# Reading a Nanobody Interface on a Helical Repeat Protein, One Substitution at a Time

The target is a tetratricopeptide repeat protein from Bacteroidales, and the sequence shown may be one domain of it. Repeats of this family are built from paired helices and commonly mediate contacts between proteins.

Target sequence: MNAPEAIKLLSDYIARNPEDDEAYTLRGLKHFGNGQRALAINDYLEAIRINPESRARLALKSANEILDFYNKDLFNP

The binder is a nanobody, a single antibody domain that usually reaches its target through three loops, CDR1, CDR2 and CDR3.

Starting binder sequence: EVQLQASGGGLVQAGGSLRLSCAASGRLFRFLPSAWFRQAPGKEREFVTAISDDGGSTSYTDSVKGRFTISRDNAKNTVYLEMNSLKPEDTAVYYCATSLSDFGHLLRRPSDYEYWGQGTQVTVSS

This is the structural model for those sequences.
Amino acid sequence: MNAPEAIKLLSDYIARNPEDDEAYTLRGLKHFGNGQRALAINDYLEAIRINPESRARLALKSANEILDFYNKDLFNP
Amino acid sequence: EVQLQASGGGLVQAGGSLRLSCAASGRLFRFLPSAWFRQAPGKEREFVTAISDDGGSTSYTDSVKGRFTISRDNAKNTVYLEMNSLKPEDTAVYYCATSLSDFGHLLRRPSDYEYWGQGTQVTVSS
């Protein structure tokens, strides 16, 4: 299924299962593959809030490194 | 959470066919790409084939291309491996796997997959 369709279905699933950190991780990955990086980061952060050991930590680290690279002149750590 | 169970293995003569099934539990399976790996005695687990979450993309290792077909049925939460023209070299334990890592490409390394089924033995006699 395409990314927008998957995101819609995952959002419906999350509404019924708001504590399922893997669903937020997956929606974040679908957002990332669809070019929606900020939305992806927000979902990764929610997955990590729910489960500090979430695999979204790796996805978030990768996304932040890419963001830092493109915005180095405008962004302080 | 995704739990996987591979089945359908067995003993078959060279040139024969088998169909493997990977039944998944968990409501997120339909959103995840899946793959088959195999491990022959004394060897490392190697990539066989992968399929995207919607079945629109597939990838095969060269040695099985044209003989093996991966497919999926998301209504049944199941991934299949149709194996034809089997050779003794195909003898291995076959594992299905599912990944959370979806970067627009089908991944081929075992470390790219987070969820694994128990294997099913395929033995091809000469």
């Amino acid at each position: 299924m395409n990314a927008p369709e998957a995101i819609k279905l995952l959002s419906d699933y999350i509404a019924r299962n708001p504590e399922d950190d893997e669903a937020y991780t997956l929606r974040g990955l679908k957002h990332f593959g669809n070019g929606q990086r900020a939305l992806a980061i927000n979902d990764y952060l929610e997955a990590i809030r729910i489960n500090p050991e979430s695999r979204a930590r790796l996805a978030l680290k990768s996304a932040n490194e890419i963001l830092d690279f493109y915005n180095k002149d405008l962004f302080n750590p | 959470e995704v739990q996987l169970q591979a089945s359908g293995g067995g003993l078959v003569q060279a040139g024969g066919s088998l169909r493997l099934s990977c039944a998944a539990s968990g409501r997120l399976f339909r959103f995840l790409p899946s793959a088959w790996f195999r491990q022959a005695p004394g060897k490392e687990r190697e990539f066989v084939t992968a399929i995207s979450d919607d079945g629109g993309s597939t990838s095969y290792t060269d040695s099985v291309k044209g003989r093996f077909t991966i497919s999926r049925d998301n209504a049944k939460n199941t991934v299949y491996l149709e194996m034809n023209s089997l050779k003794p070299e195909d003898t291995a334990v076959y594992y299905c796997a599912t990944s959370l890592s979806d970067f627009g490409h089908l991944l081929r390394r075992p470390s790219d997959y987070e969820y694994w089924g128990q294997g099913t033995q395929v033995t091809v006699s000469s």

Both chains are numbered sequentially as shown, not by an antibody scheme. Structures and outcomes alike are computed here, not measured.

The site lies mostly on the target's helices. It offers greasy side chains such as Leu9, Leu10, Leu26 and Leu58, next to charged ones such as Arg16, Glu22, Lys30 and Arg55. Met1 and Asp20 lie in loops. The starting design has no reliably modelled pose on this surface. Each step below changes the best design so far and is compared with it.

## S101A

Does S101A, in CDR3, impair binding of this binder to the target?

Prediction: No; binding is left about as it was, and the starting design stays in place.

With no reliable starting pose, there is no trustworthy "before" for Ser101. In the variant, Ala101 makes no steady contact with the target. One small side chain replaces another, which probably explains why so little changes.

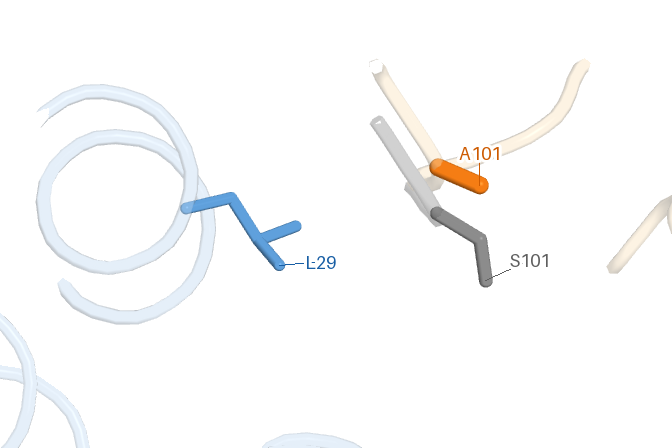
S101A in close-up, with the old side chain in gray, the new one in orange and the target's Leu29 in blue. Throughout, dashed lines are the polar contacts of just the one model drawn; a bond that most other predictions lack is treated as absent in the text.

## S99G/L100W/S101A/E114D

Do these four CDR3 substitutions, S99G/L100W/S101A/E114D, compromise recognition of the target?

Prediction: No, recognition improves, and all four are carried forward.

The model now shows defined contacts. The binder's Trp100 lies against the target's Glu22, Thr25, Leu26 and Arg55, while Asp114 forms a salt bridge with Arg55. Ala101 only grazes Leu29, and Gly99 has no steady contact. A broad aromatic ring and a well-placed acid plausibly account for the gain, but the four changes arrive together and their shares cannot be separated.

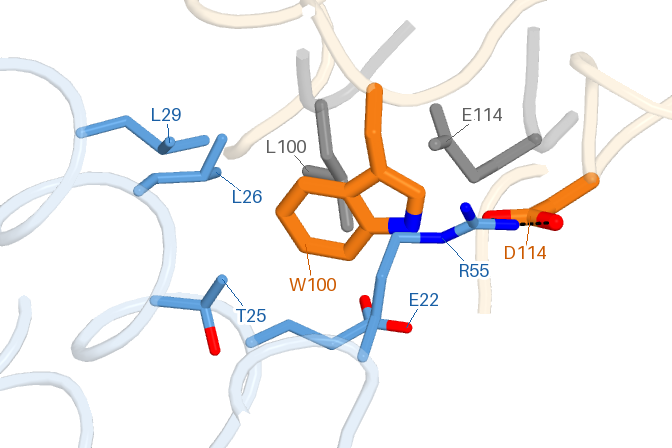
L100W and E114D in close-up, with the target's Glu22, Thr25, Leu26, Leu29 and Arg55.

## R30I/D114L

Tell me whether the R30I/D114L variant, changed in CDR1 and CDR3, gains or loses affinity for the target.

Prediction: It loses affinity, by a large margin, so the best design so far stands.

Before the step, the binder's Arg30 rests on the target's Met1, and Asp114 pairs with Arg55. The variant has no dependable pose. Leucine carries no charge and cannot keep the salt bridge, a likely part of the loss, though R30I may contribute too.

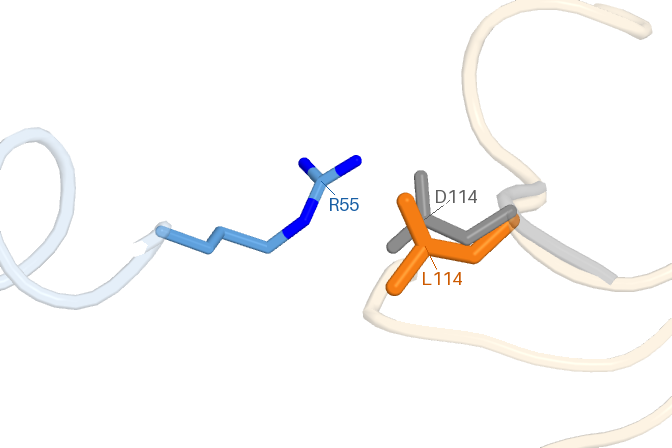
D114L laid onto the earlier design's pose, beside the target's Arg55.

## R27V/R30M/F31I/D114Y

Does R27V/R30M/F31I/D114Y, three substitutions in CDR1 and one in CDR3, impair binding of this binder to the target?

Prediction: Yes, binding is badly impaired, and nothing is kept.

In the best design so far, Phe31 is the centre of CDR1's contact, touching the target's Met1, Ala6, Leu9, Leu10 and Leu26. Arg27 lies on Tyr13 but close to Arg16, a like charge. Arg30 touches Met1, and Asp114 pairs with Arg55. The variant's pose is unreliable. Losing the aromatic ring and the acid together may be costly, but no single change can be blamed.

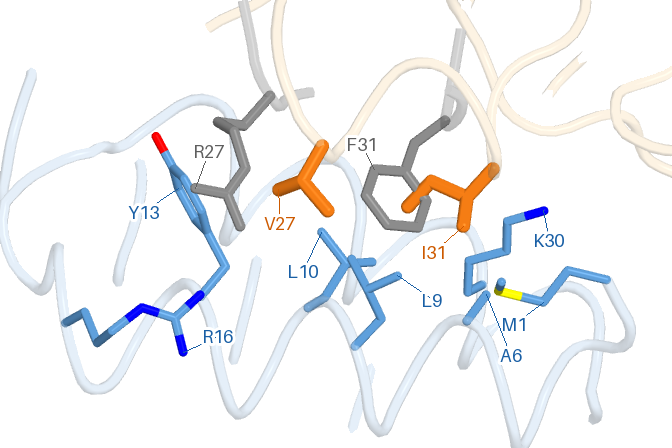
F31I and R27V in close-up, near the target's Met1, Leu9, Leu10, Tyr13 and Arg16.

## R30Y/D54H/W100F/F103M

Does R30Y/D54H/W100F/F103M, spread over all three loops, compromise recognition of the target?

Prediction: Yes, recognition is compromised, plainly though not drastically, and the set is dropped.

The binder's Trp100 covers the target's Glu22, Thr25, Leu26 and Arg55, and Phe103 sits against Phe32 and Ser62. Arg30 touches Met1, which Asp54 in CDR2 only brushes. No trustworthy pose emerges for the variant. Phenylalanine is aromatic but smaller than tryptophan, so reduced coverage is one possible reason among four changes.

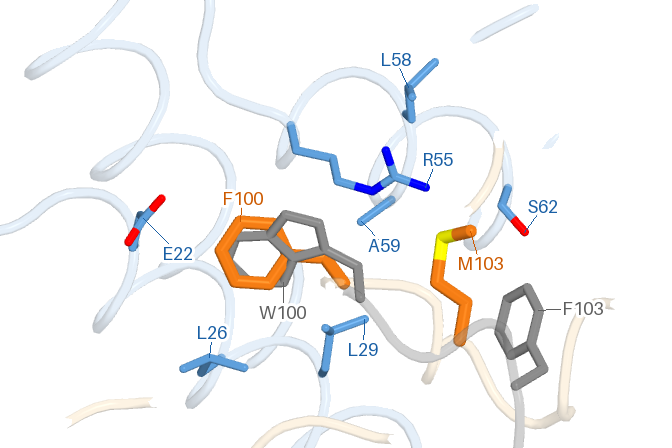
W100F and F103M in close-up, with the target's Glu22, Leu26, Arg55, Leu58 and Ser62.

## L28G/F31H/A101L/Y115D

Tell me whether the L28G/F31H/A101L/Y115D variant, with two substitutions in CDR1 and two in CDR3, gains or loses affinity for the target.

Prediction: It loses affinity, and heavily; the best design so far is unchanged.

Leu28 of the binder nestles against the target's Tyr13, Glu22, Ala23 and Leu26, next to the greasy patch under Phe31. Tyr115 hydrogen-bonds to Glu22, and Ala101 makes only slight contact with Leu29. The model cannot place the variant with confidence. Glycine removes leucine's greasy side chain, and an aspartate at 115 would bring negative charge towards Glu22. Either could hurt; the step does not say which does.

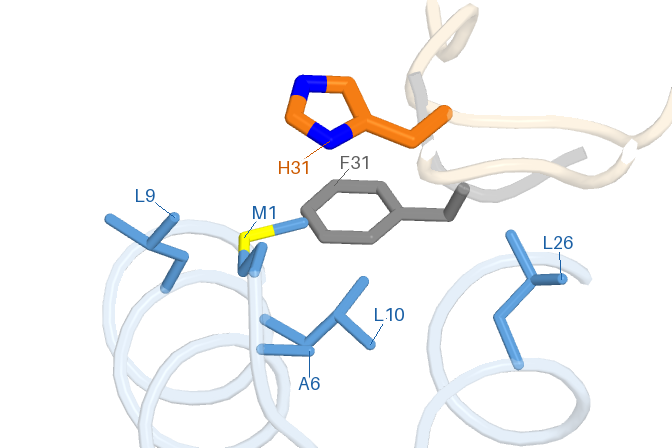
F31H laid onto the earlier design's pose, among the target's Met1, Ala6, Leu9, Leu10 and Leu26.

## L28N/R30T/D54L/W100R

Does L28N/R30T/D54L/W100R, again touching all three loops, impair binding of this binder to the target?

Prediction: Yes, binding is strongly impaired, and the set is not carried forward.

Two greasy contacts are at stake: the binder's Leu28 on the target's Tyr13 and Leu26, and Trp100 on Thr25 and Leu26. Both side chains become polar or charged, and the pose is no longer reliable. Poor matching to greasy neighbours is a reasonable inference, with the changes at Arg30 and Asp54 as further unknowns.

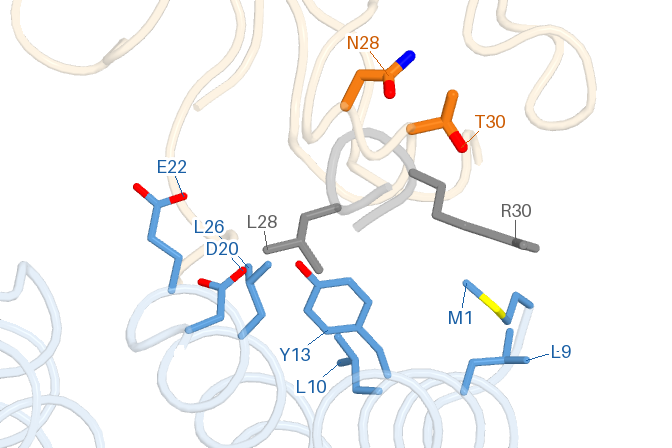
L28N and R30T laid onto the earlier design's pose, near the target's Met1, Tyr13, Glu22 and Leu26.

## R30D

Does R30D, a lone charge reversal in CDR1, compromise recognition of the target?

Prediction: No, recognition is essentially unaffected; the substitution is not adopted.

Arg30 of the binder rests on the target's Met1, whereas Asp30 only skims it. Elsewhere, the binder's Arg27 moves away from Arg16 and forms salt bridges with Asp20 and Glu22, while Phe103 loses Phe32 and Ser62. These gains and losses may roughly cancel.

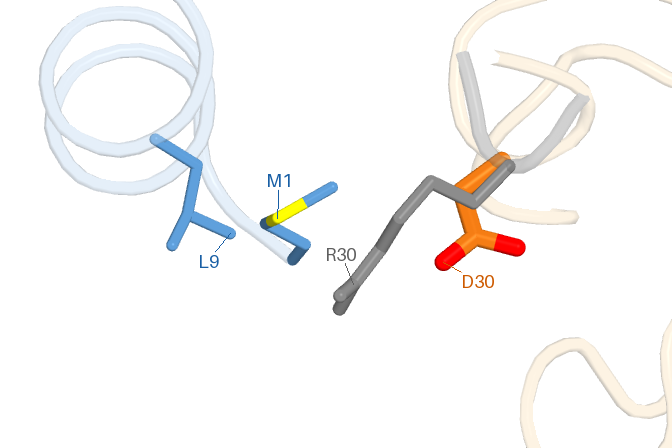
R30D in close-up, beside the target's Met1 and Leu9.

## W100R/D114N

Tell me whether the W100R/D114N variant, with both substitutions in CDR3, gains or loses affinity for the target.

Prediction: It loses affinity, by a wide margin, and the best design so far remains.

Both positions meet the target's Arg55: Trp100 lies against it, and Asp114 pairs with it. Arginine would put like charge near Arg55, and asparagine lacks the charge needed for the salt bridge. That offers a likely reason for the loss, although the variant has no firm pose to confirm it.

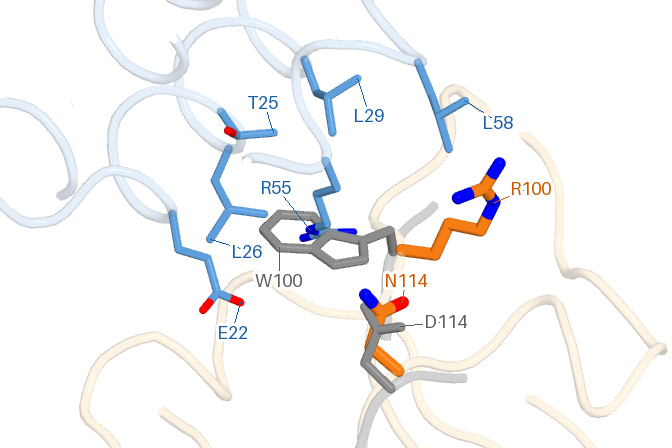
W100R and D114N in close-up, with the target's Glu22, Thr25, Leu26 and Arg55.

## R27N/F31E/L32H/D54F

Does R27N/F31E/L32H/D54F, three substitutions in CDR1 and one in CDR2, impair binding of this binder to the target?

Prediction: Yes, binding is severely impaired, and none of the four is retained.

Phe31 of the binder occupies a greasy patch around the target's Leu9 and Leu10, and Leu32 touches Leu26. Arg27 lies on Tyr13, while Asp54 barely reaches Met1. The variant's placement is uncertain. A charged glutamate suits that greasy patch poorly, a plausible contributor, but the other three changes cloud the picture.

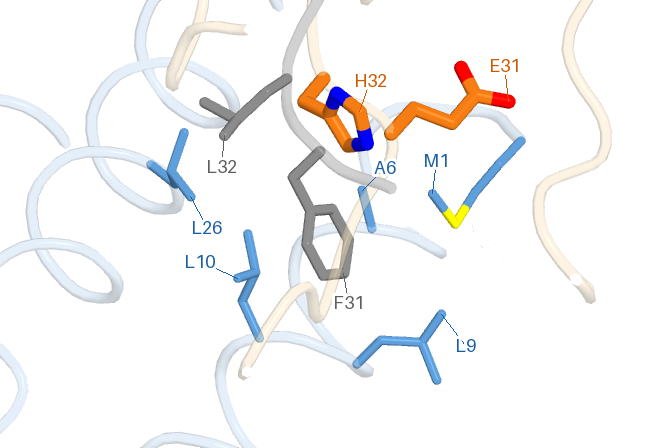
F31E and L32H laid onto the earlier design's pose, around the target's Met1, Leu9, Leu10 and Leu26.

## L28R/F103L

Does L28R/F103L, one substitution in CDR1 and one in CDR3, compromise recognition of the target?

Prediction: Yes, recognition is greatly compromised, and the best design so far holds.

The binder's Leu28 contacts the target's Tyr13, Glu22, Ala23 and Leu26; Phe103 contacts Phe32 and Ser62. Arginine might have found a partner in Glu22, yet the model gives no secure pose. Its size and charge may fit badly in leucine's place, though F103L is not ruled out as a cause.

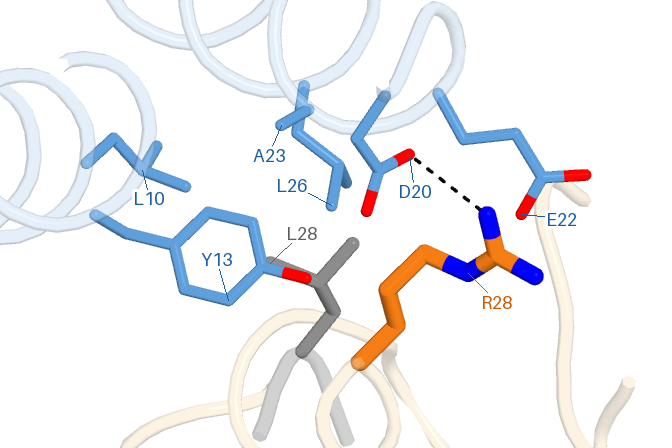
L28R in close-up, near the target's Tyr13, Asp20, Glu22, Ala23 and Leu26.

## R30Q/W100Y

Tell me whether the R30Q/W100Y variant, changed in CDR1 and CDR3, gains or loses affinity for the target.

Prediction: Neither; affinity is about the same, so the design is not updated.

Tyr100 of the binder keeps tryptophan's contacts with the target's Glu22, Thr25, Leu26 and Arg55 and adds a hydrogen bond to Glu22. Gln30 retains only a faint touch on Met1. A second aromatic residue seems able to do much of tryptophan's work here.

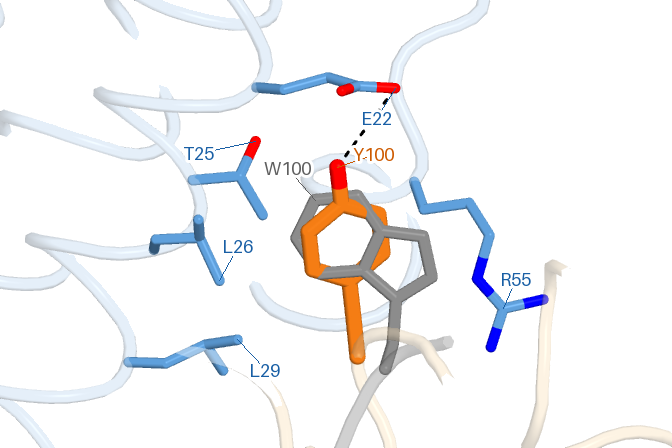
W100Y in close-up, with the target's Glu22, Thr25, Leu26 and Arg55.

## R30G/G99S/W100L/G104S

Does R30G/G99S/W100L/G104S, one substitution in CDR1 and three in CDR3, impair binding of this binder to the target?

Prediction: Yes, binding is heavily impaired, and the set is discarded.

Gly99 and Gly104 of the binder have no steady target contact to lose. Trp100 does, along Glu22, Thr25, Leu26 and Arg55, and leucine is greasy but not aromatic. That loss of ring surface is a fair suspicion, not a proof, since the variant lacks a reliable pose and the glycine changes could also matter.

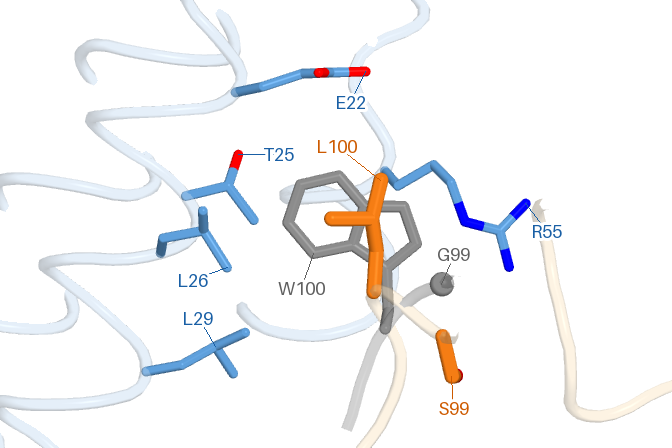
W100L and G99S in close-up, beside the target's Glu22, Thr25, Leu26 and Arg55.

## L32K/H105Y

Does L32K/H105Y, one substitution in CDR1 and one in CDR3, compromise recognition of the target?

Prediction: No, recognition improves greatly, and both substitutions are carried forward.

Leu32 of the binder touches the target's Leu26. Lys32 keeps that contact and adds a salt bridge with Glu22, an attraction of opposite charges that likely helps. Residue 105 has no steady target contact before or after, so the contacts point towards Lys32, but the pair is never separated.

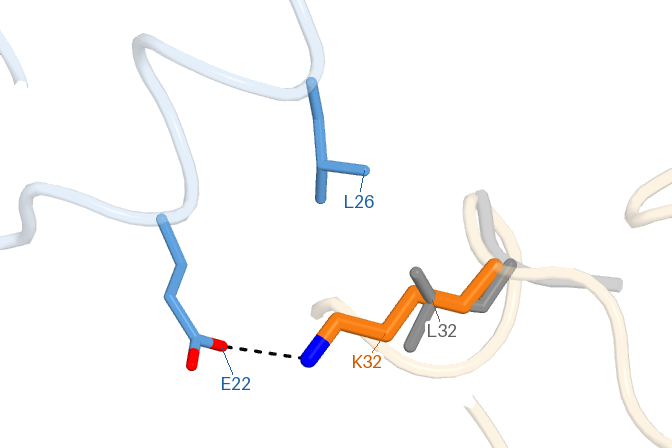
L32K in close-up, with the target's Glu22 and Leu26.

## D53Y

Tell me whether the D53Y variant, a single substitution in CDR2, gains or loses affinity for the target.

Prediction: It gains affinity, and Tyr53 joins the best design so far.

Asp53 of the binder forms a salt bridge with the target's Lys30. Tyr53 gives that up and instead lies against Met1 and Lys30. Phe31 gains a backbone hydrogen bond to Lys30, and Trp100 reaches Leu58, while Phe103 loses Ser62 and Asp114 loses its packing on Arg55. The wider aromatic contact may outweigh the lost charge pair.

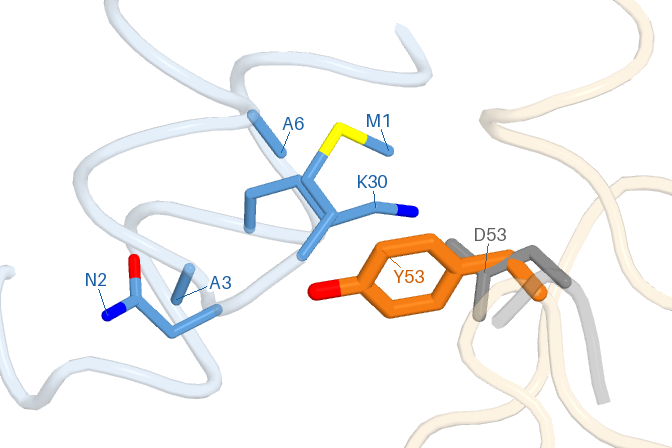
D53Y in close-up, around the target's Met1, Asn2, Ala3 and Lys30.

## S34M

Does S34M, at the end of CDR1, impair binding of this binder to the target?

Prediction: Yes, binding is plainly impaired, and serine stays.

Neither Ser34 nor Met34 has a steady contact with the target. The one recorded loss is elsewhere: the binder's Tyr115 no longer packs on Glu22. Methionine's extra bulk may disturb the loops indirectly, but the contacts do not settle the matter.

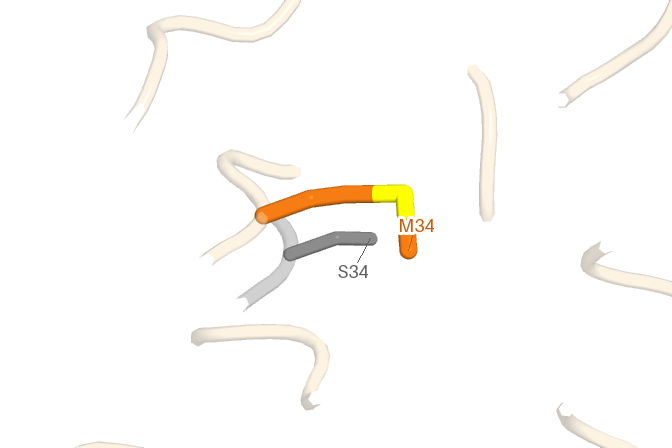
S34M in close-up, with no target residue near enough to be drawn.

## The final design

The best design overall is the one reached with D53Y. It is predicted to be far better than the start, with a confidently modelled interface.

Final binder sequence: EVQLQASGGGLVQAGGSLRLSCAASGRLFRFKPSAWFRQAPGKEREFVTAISYDGGSTSYTDSVKGRFTISRDNAKNTVYLEMNSLKPEDTAVYYCATGWADFGYLLRRPSDYDYWGQGTQVTVSS

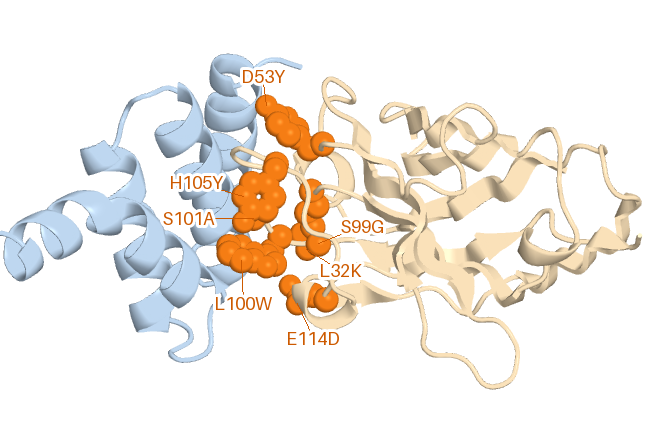
The whole final complex, with the target in pale blue, the binder in pale orange and the side chains that differ from the start as orange spheres.

## What this target wants from a binder

The predictions favor a greasy CDR1 anchor: Leu28 against the target's Tyr13 and Leu26, and Phe31 over Met1, Ala6, Leu9 and Leu10. Every replacement tried at either position falls in a losing set, though never alone. Beside them, position 32 favors a lysine that can reach Glu22, with the credit shared with H105Y.

In CDR2, position 53 favors tyrosine over Met1 and Lys30, the most cleanly isolated gain. In CDR3, position 100 favors a large aromatic: tryptophan, or tyrosine at about equal standing, while arginine and leucine appear only in losing sets. Position 114 favors an acid facing Arg55; its uncharged replacements all fall in losing sets. Tyr115 contacts Glu22 and is best left alone.

Position 30 is more forgiving, since aspartate and glutamine leave the prediction about level. What to avoid, with due doubt, is polar or charged groups in the greasy patch, positive charge at position 100, and extra bulk at Ser34, which matters without touching the target.